The target is a cytoplasmic protein from Pseudomonadota, possibly a single domain of it: MPRSVRPLWKDVKTNYKLAGTHSCSLVFPNTCAIRMSEALVAAESALLNHFKTSGKNICPHGYVRGAQDLASILRNVWGKHDLGWVTPGSKPKNITGKRGVICYMNIPGYSGQGHIDLWNKTAPVGQAYWKASPIWFWKL

The starting antibody Fv, numbered sequentially along each chain: VH: EVQLVESGGGLIQPGGSLRLSCAASGLTISKYAMSWVRQAPGKGLEWVSVINYAGKTKYADSVKGRFTISRDNSKNTLYLQMNSLRAEDTAVYYCARYEHGFDSWGQGTLVTVSS VL: DIQMTQSPSSLSASVGDRVTITCQASQDIYKNLNWYQQKPGKAPKLLIYDASTLQTGVPSRFSGSGSGTDFTFTISSLQPEDIATYYCQQGLEPPLTFGQGTRLEIK

Predicted starting complex, target first:
């Protein structure tokens, strides 16, 4: 069985901060990956070493700066995403009722690596981008 | 299209005060880290100050306590209040957005501090 | 504060030459390193961010590499319009310090 350091949903959600309220006082825009990294580390401290040793770009606290970079690390640590989509266009039915981490890559018109966020049963905690390709989802 | 237009530069005596403005269009300044970067004549670039999307500010040691960065989101305008000016503050002052580095710059406004 | 040291301070090269500029940070900045071009009388222009990512619209003859403390900027085949001063800048944390610049001249 692949080893997993998947934290519980409640612990990640409790530590998931809105933009502008996270502990990093950096000048980085598009803070979604930093905020997700912070929440994941707060819920499962062993993830910090995975982030720091990943070779991906990080902030001074060791949080991953890019959404796609963070998704790549999570794929290595948690294994293959539980659900995935290629430009579904709208909310896929099979995500309904689930909770987890979702990453939207190659978002049309979006600069940077994409968006990573929490999903709560029927709605995003933050934002959703159903025109992205691919979209990866891990259950928590 | 992003445009940043600085104004408010000029000639001032040491100890004087000046307020620089940077009017932005094509971006919402409250969503980004916005900075002032200066360049003394014939010299390199020097970062001066930043205000981030959350309103947190940082300053170069050379200006700390004398300069104040601020913004007016309703006017989409960035400001730099410069007090107790010194000869070494003489420079072109650029307004810049920080997203992936300083990816948008104004054309600059010259501040000359001379007795 | 993080100091950024560029080498060389100036250089001359011929059209078509490969040009290399280096930048050293006083501490680990991971890949938080940006490169700018400034032509006389103009504002700086971002060329490369996060050590190696080419900004949109920048010609492919420009490239960057490195991580940690040692970074390299390369022009693969120098063009006449590349006369400029080039700056590196660390984007890890304020103060967002620049290198002292490298003045590039065409022979």
């Amino acid at each position: 069985m692949p080893r997993s350091v998947r934290p519980l949903w409640k612990d990640v959600k409790t530590n998931y901060k809105l933009a502008g309220t996270h502990s990093c006082s950096l000048v980085f825009p598009n803070t979604c990956a930093i905020r997700m990294s912070e929440a994941l580390v707060a819920a499962e401290s062993a993830l910090l070493n995975h982030f720091k040793t990943s070779g991906k770009n990080i902030c001074p606290h060791g949080y991953v700066r890019g959404a796609q970079d963070l998704a790549s690390i999570l794929r290595n640590v948690w294994g293959k995403h539980d659900l995935g989509w290629v430009t579904p266009g709208s909310k896929p039915k099979n995500i309904t009722g689930k909770r987890g981490v979702i990453c939207y890559m190659n978002i049309p018109g979006y600069s940077g690596q994409g968006h990573i966020d929490l999903w709560n049963k029927t709605a995003p905690v933050g934002q959703a981008y159903w025109k992205a390709s691919p979209i990866w989802f891990w259950k928590l | 299209e992003v445009q940043l237009v600085e104004s408010g530069g000029g000639l001032i005596q040491p100890g004087g005060s000046l307020r620089l403005s940077c009017a932005a269009s094509g971006l919402t300044i409250s969503k980004y880290a916005m900075s002032w970067v200066r360049q003394a004549p014939g010299k390199g670039l020097e970062w001066v100050s930043v205000i981030n999307y959350a309103g947190k500010t940082k300053y170069a040691d050379s200006v700390k306590g004398r300069f104040t960065i601020s913004r007016d989101n309703s006017k989409n305008t960035l400001y730099l209040q410069m007090n107790s000016l010194r000869a070494e503050d003489t420079a072109v002052y650029y307004c810049a957005r920080y997203e992936h580095g300083f990816d948008s710059w104004g054309q600059g406004t010259l501040v000359t501090v001379s007795s | 504060d993080i100091q950024m040291t560029q080498s060389p301070s100036s250089l001359s090269a011929s059209v078509g030459d490969r040009v290399t500029i280096t930048c050293q940070a006083s501490q680990d900045i991971y890949k938080n390193l940006n490169w700018y071009q400034q032509k006389p009388g103009k504002a700086p222009k971002l060329l490369i961010y996060d050590a190696s990512t080419l900004q949109t619209g920048v010609p492919s003859r420009f490239s960057g590499s490195g991580s940690g403390t040692d970074f390299t900027f390369t022009i693969s085949s120098l063009q006449p319009e590349d006369i400029a001063t080039y700056y590196c800048q660390q984007g890890l944390e304020p103060p967002l310090t620049f290198g002292q610049g490298t003045r590039l001249e065409i022979k």

All structures and binding effects here are predicted by computation, and none is measured.

The first step combines heavy-chain Tyr98Asn with light-chain Tyr30Phe. All told, this variant is predicted to bind more weakly than the starting design, which remains the incumbent, the best design so far. Originally, Tyr98 in CDR-H3 rests against target Val27, and Tyr30 in CDR-L1 against target Ile58. The variant yields no reliable pose. Trading a ring for a small amide beside a valine seems costlier than removing a hydroxyl, but the swaps are not separated.

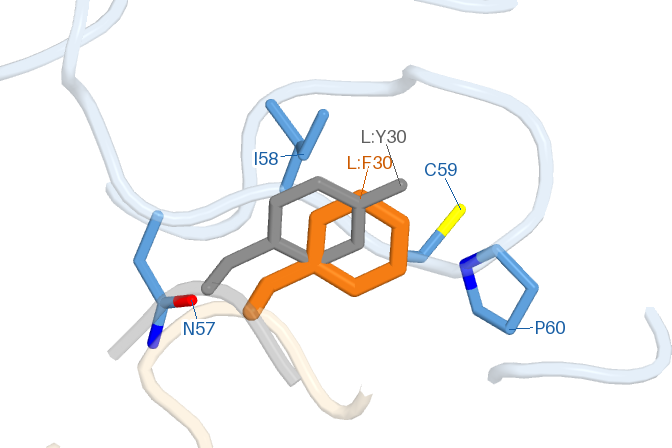
Light-chain Tyr30Phe near target Asn57, Ile58, Cys59 and Pro60, with the old side chain gray, the new one orange and target residues blue. Throughout, dashed lines are the polar contacts of just the one model drawn; some don't hold up in repeat predictions, and the text doesn't count them.

Next comes light-chain Lys31Tyr. Think of it as a downgrade to predicted binding, so the incumbent stays. Lys31 in CDR-L1 lies against target Asn57 and hydrogen-bonds to it through its own backbone. Tyrosine could make the same bond, yet the variant cannot be placed with confidence. A rigid ring may fit this polar spot less well than a flexible chain.

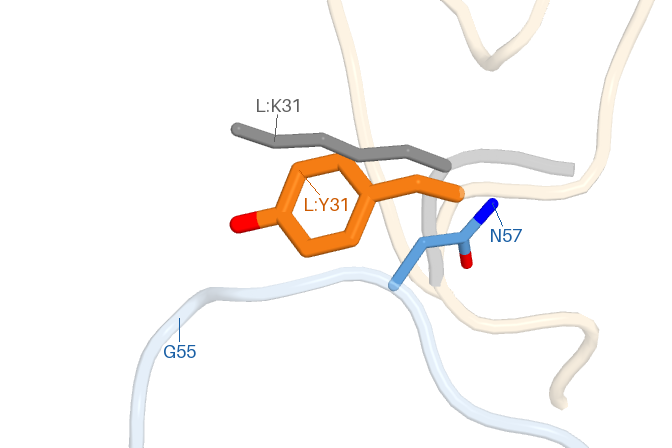
Light-chain Lys31Tyr with target Gly55 and Asn57.

The third step is light-chain Leu92Tyr/Pro94Leu, both in CDR-L3. Following these swaps, the binder is expected to bind more strongly, and it becomes the incumbent. Tyr92 covers target Cys59 and Pro60 as leucine did, and aromatic rings generally stack well against proline. Leu94 keeps proline's contact with target Val27 and also reaches Leu26. Fuller burial of nonpolar surface is a plausible cause, though either swap could be responsible.

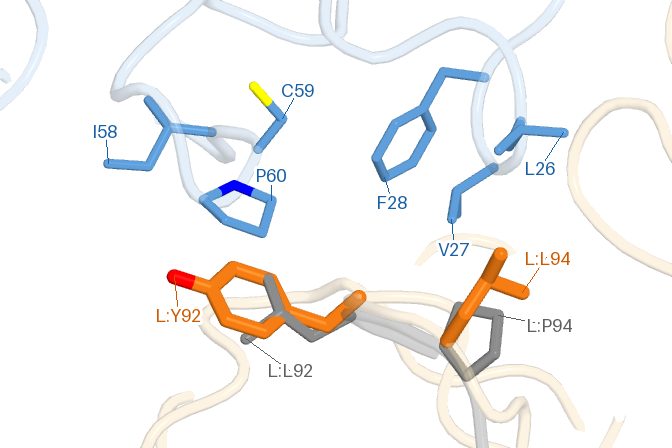
Light-chain Leu92Tyr/Pro94Leu with target Leu26, Val27, Phe28, Ile58, Cys59 and Pro60.

Heavy-chain Tyr53Ser, in CDR-H2, is probably tighter than the incumbent by prediction, and replaces it. Tyrosine leans on target Gly20, whereas serine only grazes it. The contacts do not explain the gain, although a bulky ring may be awkward so close to the target's backbone.

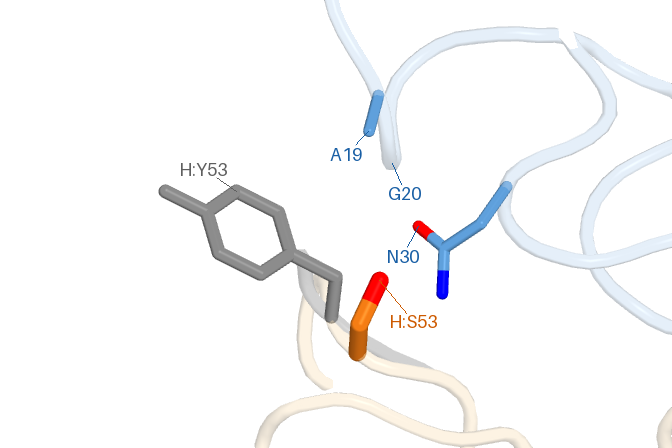
Heavy-chain Tyr53Ser with target Ala19, Gly20 and Asn30.

The fifth step is heavy-chain Asn52Leu/Tyr98Phe. All told, the variant is computed to bind far more weakly and is dropped. In the incumbent, Asn52 in CDR-H2 hydrogen-bonds to target Ser25 and touches Leu26, while Tyr98 meets Val27. No dependable pose emerges after the swaps. Each removes a hydrogen-bonding group, and Asn52's has an evident partner, but the blame cannot be divided.

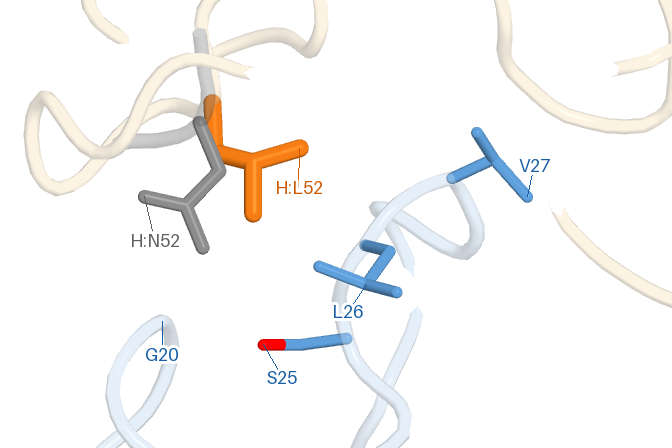
Heavy-chain Asn52Leu with target Gly20, Ser25, Leu26 and Val27.

Heavy-chain Ser53Asp is then paired with light-chain Gly91Ala. Think of the pair as roughly neutral for predicted binding, leaving the incumbent in place. Asp53 gives up serine's faint contact with target Gly20 and finds no steady partner. In CDR-L3, Gly91 skims target Val27 and Phe28, and Ala91 skims only Phe28. Light-chain Asn32 and Asp50 gain hydrogen bonds to target Asn57, with no net benefit.

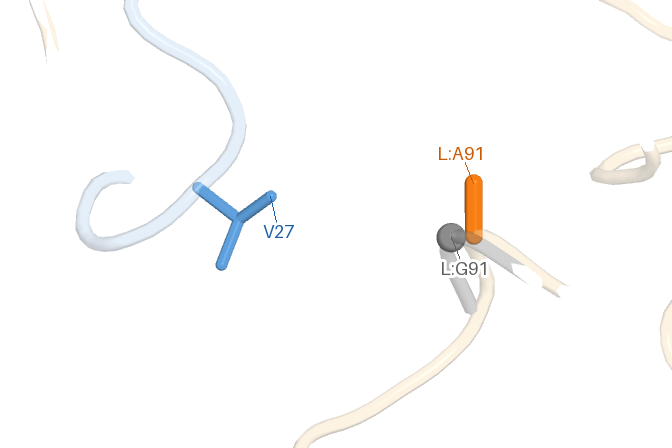
Light-chain Gly91Ala with target Val27.

The seventh step is light-chain Tyr92His. Following this swap, the binder is predicted to bind far more weakly, and tyrosine stays. Histidine still lies against target Cys59 and Pro60 and even adds a hydrogen bond to the backbone of Ile58. Its smaller, more polar ring may cover this nonpolar patch poorly, and a new hydrogen bond need not repay the cost of shedding water.

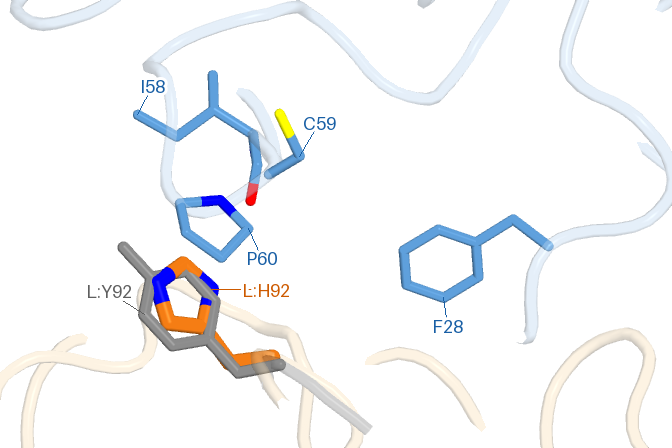
Light-chain Tyr92His with target Phe28, Ile58, Cys59 and Pro60.

Light-chain Tyr92Lys is probably far looser than the incumbent in the model, and is set aside. Tyrosine's contact with target Cys59 and Pro60 gives way to an uncertain pose. A flexible, charged side chain offers no flat face to the proline, which fits the inference that this site prefers a largely nonpolar partner.

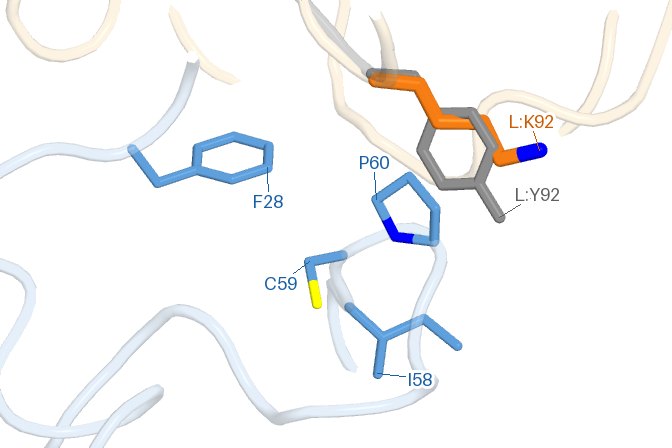
Light-chain Tyr92Lys, laid onto the earlier design's pose, with target Phe28, Ile58, Cys59 and Pro60.

The ninth step is light-chain Asp50Leu/Tyr92Gln. All told, the variant is expected to bind far more weakly, and neither swap is kept. Asp50 in CDR-L2 forms a salt bridge with target Arg65, which leucine cannot do, and glutamine puts another polar group where Tyr92 covers target Cys59 and Pro60. The variant's placement is unresolved, and either change could account for the loss.

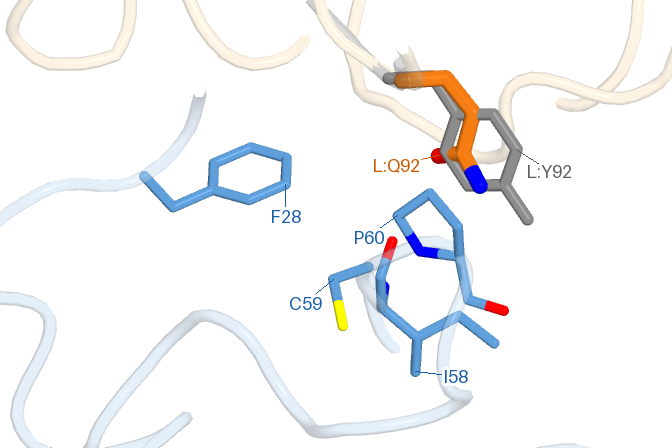
Light-chain Tyr92Gln, laid onto the earlier design's pose, with target Phe28, Ile58, Cys59 and Pro60.

Heavy-chain Thr57Lys comes together with light-chain Leu96Asp. Think of this as a large downgrade to modelled binding, so the incumbent stands. Thr57 in CDR-H2 only brushes target Leu26, while Leu96 in CDR-L3 sits against target Val27. The variant has no trustworthy pose. Both swaps bring charge toward hydrophobic residues. Burying aspartate beside the valine looks especially costly, though it is not tested alone.

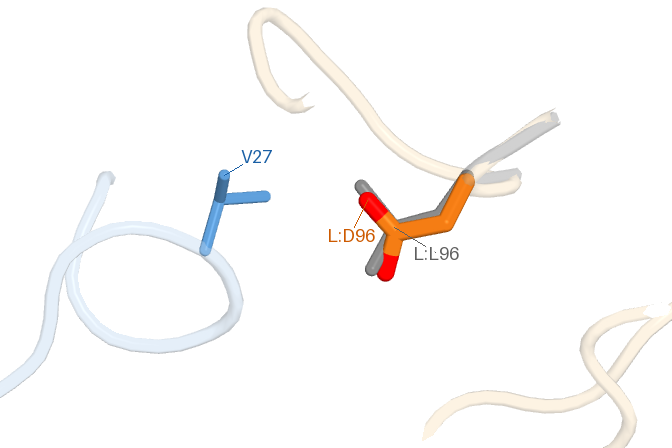
Light-chain Leu96Asp, laid onto the earlier design's pose, with target Val27.

The eleventh step is heavy-chain Lys56Arg, in CDR-H2. Following this swap, the binder is predicted to bind more strongly and takes over as the incumbent. Lysine hardly reaches target Leu26. Arginine lies along target Thr21 and hydrogen-bonds to Ser25 and to the backbones of Thr21 and His22. Heavy-chain Asn52 also gains a bond to the backbone of target Gly20, while Tyr98 eases away from target Val27. Since the charge is unchanged, the gain probably comes from arginine's broad guanidinium group, which can serve several acceptors at once.

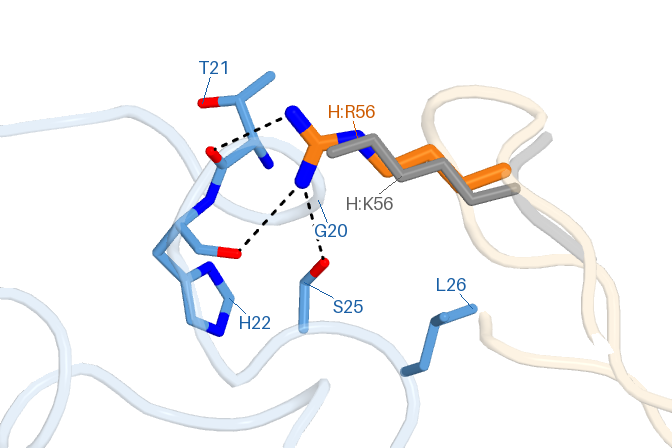
Heavy-chain Lys56Arg with target Gly20, Thr21, His22, Ser25 and Leu26.

Light-chain Ile29Asn/Tyr30Asn, in CDR-L1, is probably far looser than the incumbent by prediction, and is discarded. Ile29 has only a glancing contact with target Asn57, and Tyr30 rests on target Ile58. With the asparagines, no convincing pose is found. A short amide may cover Ile58 poorly, or losing Ile29 may unsettle the loop itself.

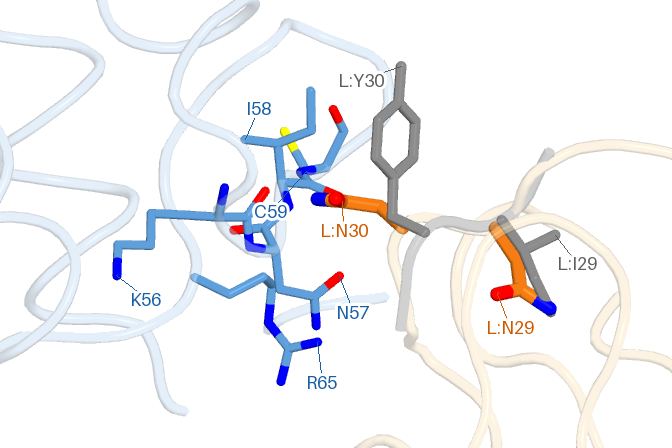
Light-chain Ile29Asn/Tyr30Asn, laid onto the earlier design's pose, with target Lys56, Asn57, Ile58, Cys59 and Arg65.

The thirteenth step is heavy-chain Asn52Leu/Tyr98Lys. All told, the variant is computed to bind more weakly, and the incumbent is retained. Leu52 touches target Ser25 and Leu26 but lacks asparagine's hydrogen bonds to Ser25 and the Gly20 backbone. Lys98 trades tyrosine's light contact with target Val27 and Pro29 for a bond to the Val27 backbone. Heavy-chain Ala54 also loses contact with target Gly20, and Arg56 loses its bond to the backbone of target Thr21. This suggests that Asn52 helps organize the CDR-H2 contacts, although Asn52Leu never appears without a swap at heavy-chain 98.

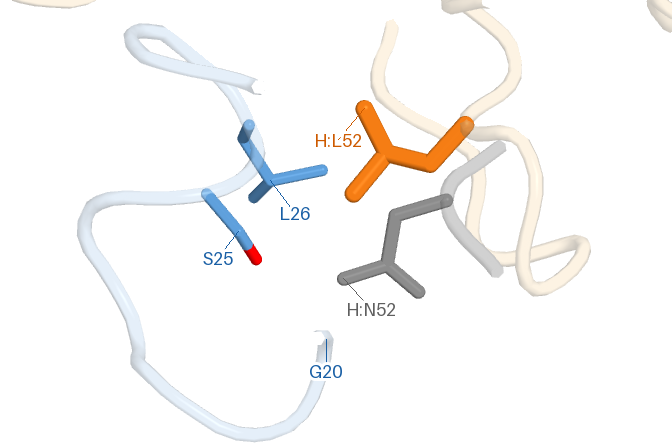
Heavy-chain Asn52Leu with target Gly20, Ser25 and Leu26.

Light-chain Tyr30Lys/Gly91Leu follows. Think of the pair as an upgrade to predicted binding, making this the new incumbent. Lys30 keeps the contact with target Ile58, presumably through its long hydrocarbon stem, so a ring is not essential there. Leu91, like glycine, only skims target Val27 and Phe28. The new contacts arise elsewhere: heavy-chain Arg56 settles against target Leu26, and Tyr98 closes on target Val27 and hydrogen-bonds to its backbone. The swaps may reseat the Fv, but neither can be credited alone.

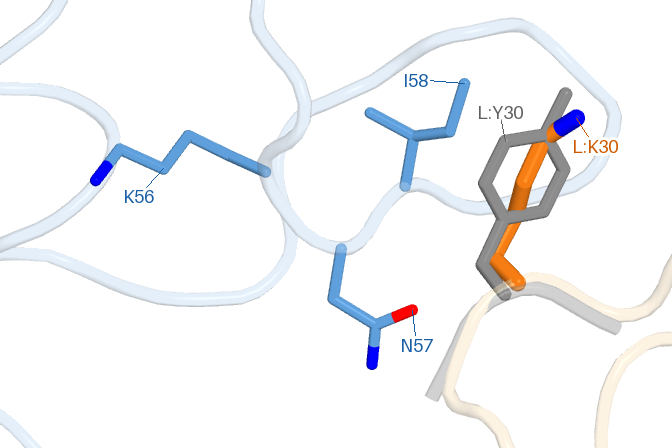
Light-chain Tyr30Lys with target Lys56, Asn57 and Ile58.

This design is the best overall and is predicted to bind far more strongly than the start, with a confidently modelled interface. It carries heavy-chain Tyr53Ser/Lys56Arg and light-chain Tyr30Lys/Gly91Leu/Leu92Tyr/Pro94Leu.

Its sequence is: VH: EVQLVESGGGLIQPGGSLRLSCAASGLTISKYAMSWVRQAPGKGLEWVSVINSAGRTKYADSVKGRFTISRDNSKNTLYLQMNSLRAEDTAVYYCARYEHGFDSWGQGTLVTVSS VL: DIQMTQSPSSLSASVGDRVTITCQASQDIKKNLNWYQQKPGKAPKLLIYDASTLQTGVPSRFSGSGSGTDFTFTISSLQPEDIATYYCQQLYELPLTFGQGTRLEIK

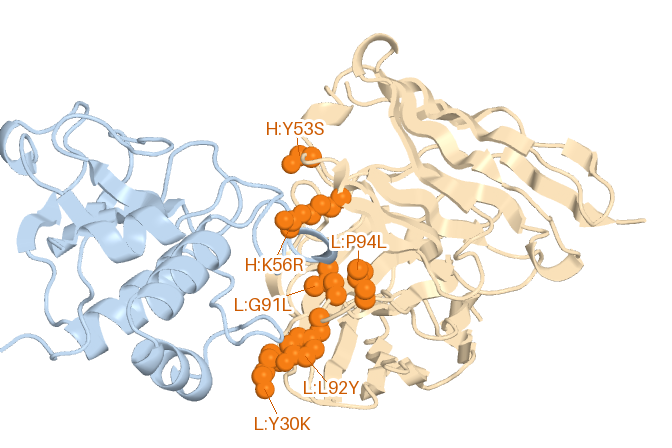
The whole final complex, with the target pale blue, the binder pale orange and side chains that differ from the start as orange spheres.

For this target, the predictions favor nonpolar cover over the hydrophobic patches and well-matched polar groups around them. Target Leu26, Val27 and Pro29 suit leucine at light-chain 94 and tyrosine at heavy-chain 98, with light-chain Leu96 worth preserving. Target Cys59 and Pro60 suit tyrosine at light-chain 92, and target Ile58 accepts a ring or a long aliphatic stem at light-chain 30.

On the polar side, the target stretch from Gly20 to Ser25 favors hydrogen bonding from heavy-chain Asn52 and Arg56, with a small residue at heavy-chain 53. Target Asn57 and Arg65 are served by light-chain Lys31, Asn32 and the acidic Asp50, and target Asn30 by heavy-chain Glu99.

The predictions argue against histidine or lysine at light-chain 92 and tyrosine at light-chain 31. Less certainly, because the evidence comes from paired swaps, they discourage leucine in place of heavy-chain Asn52 or light-chain Asp50, asparagines at light-chain 29 and 30, and charged or small polar side chains against target Val27.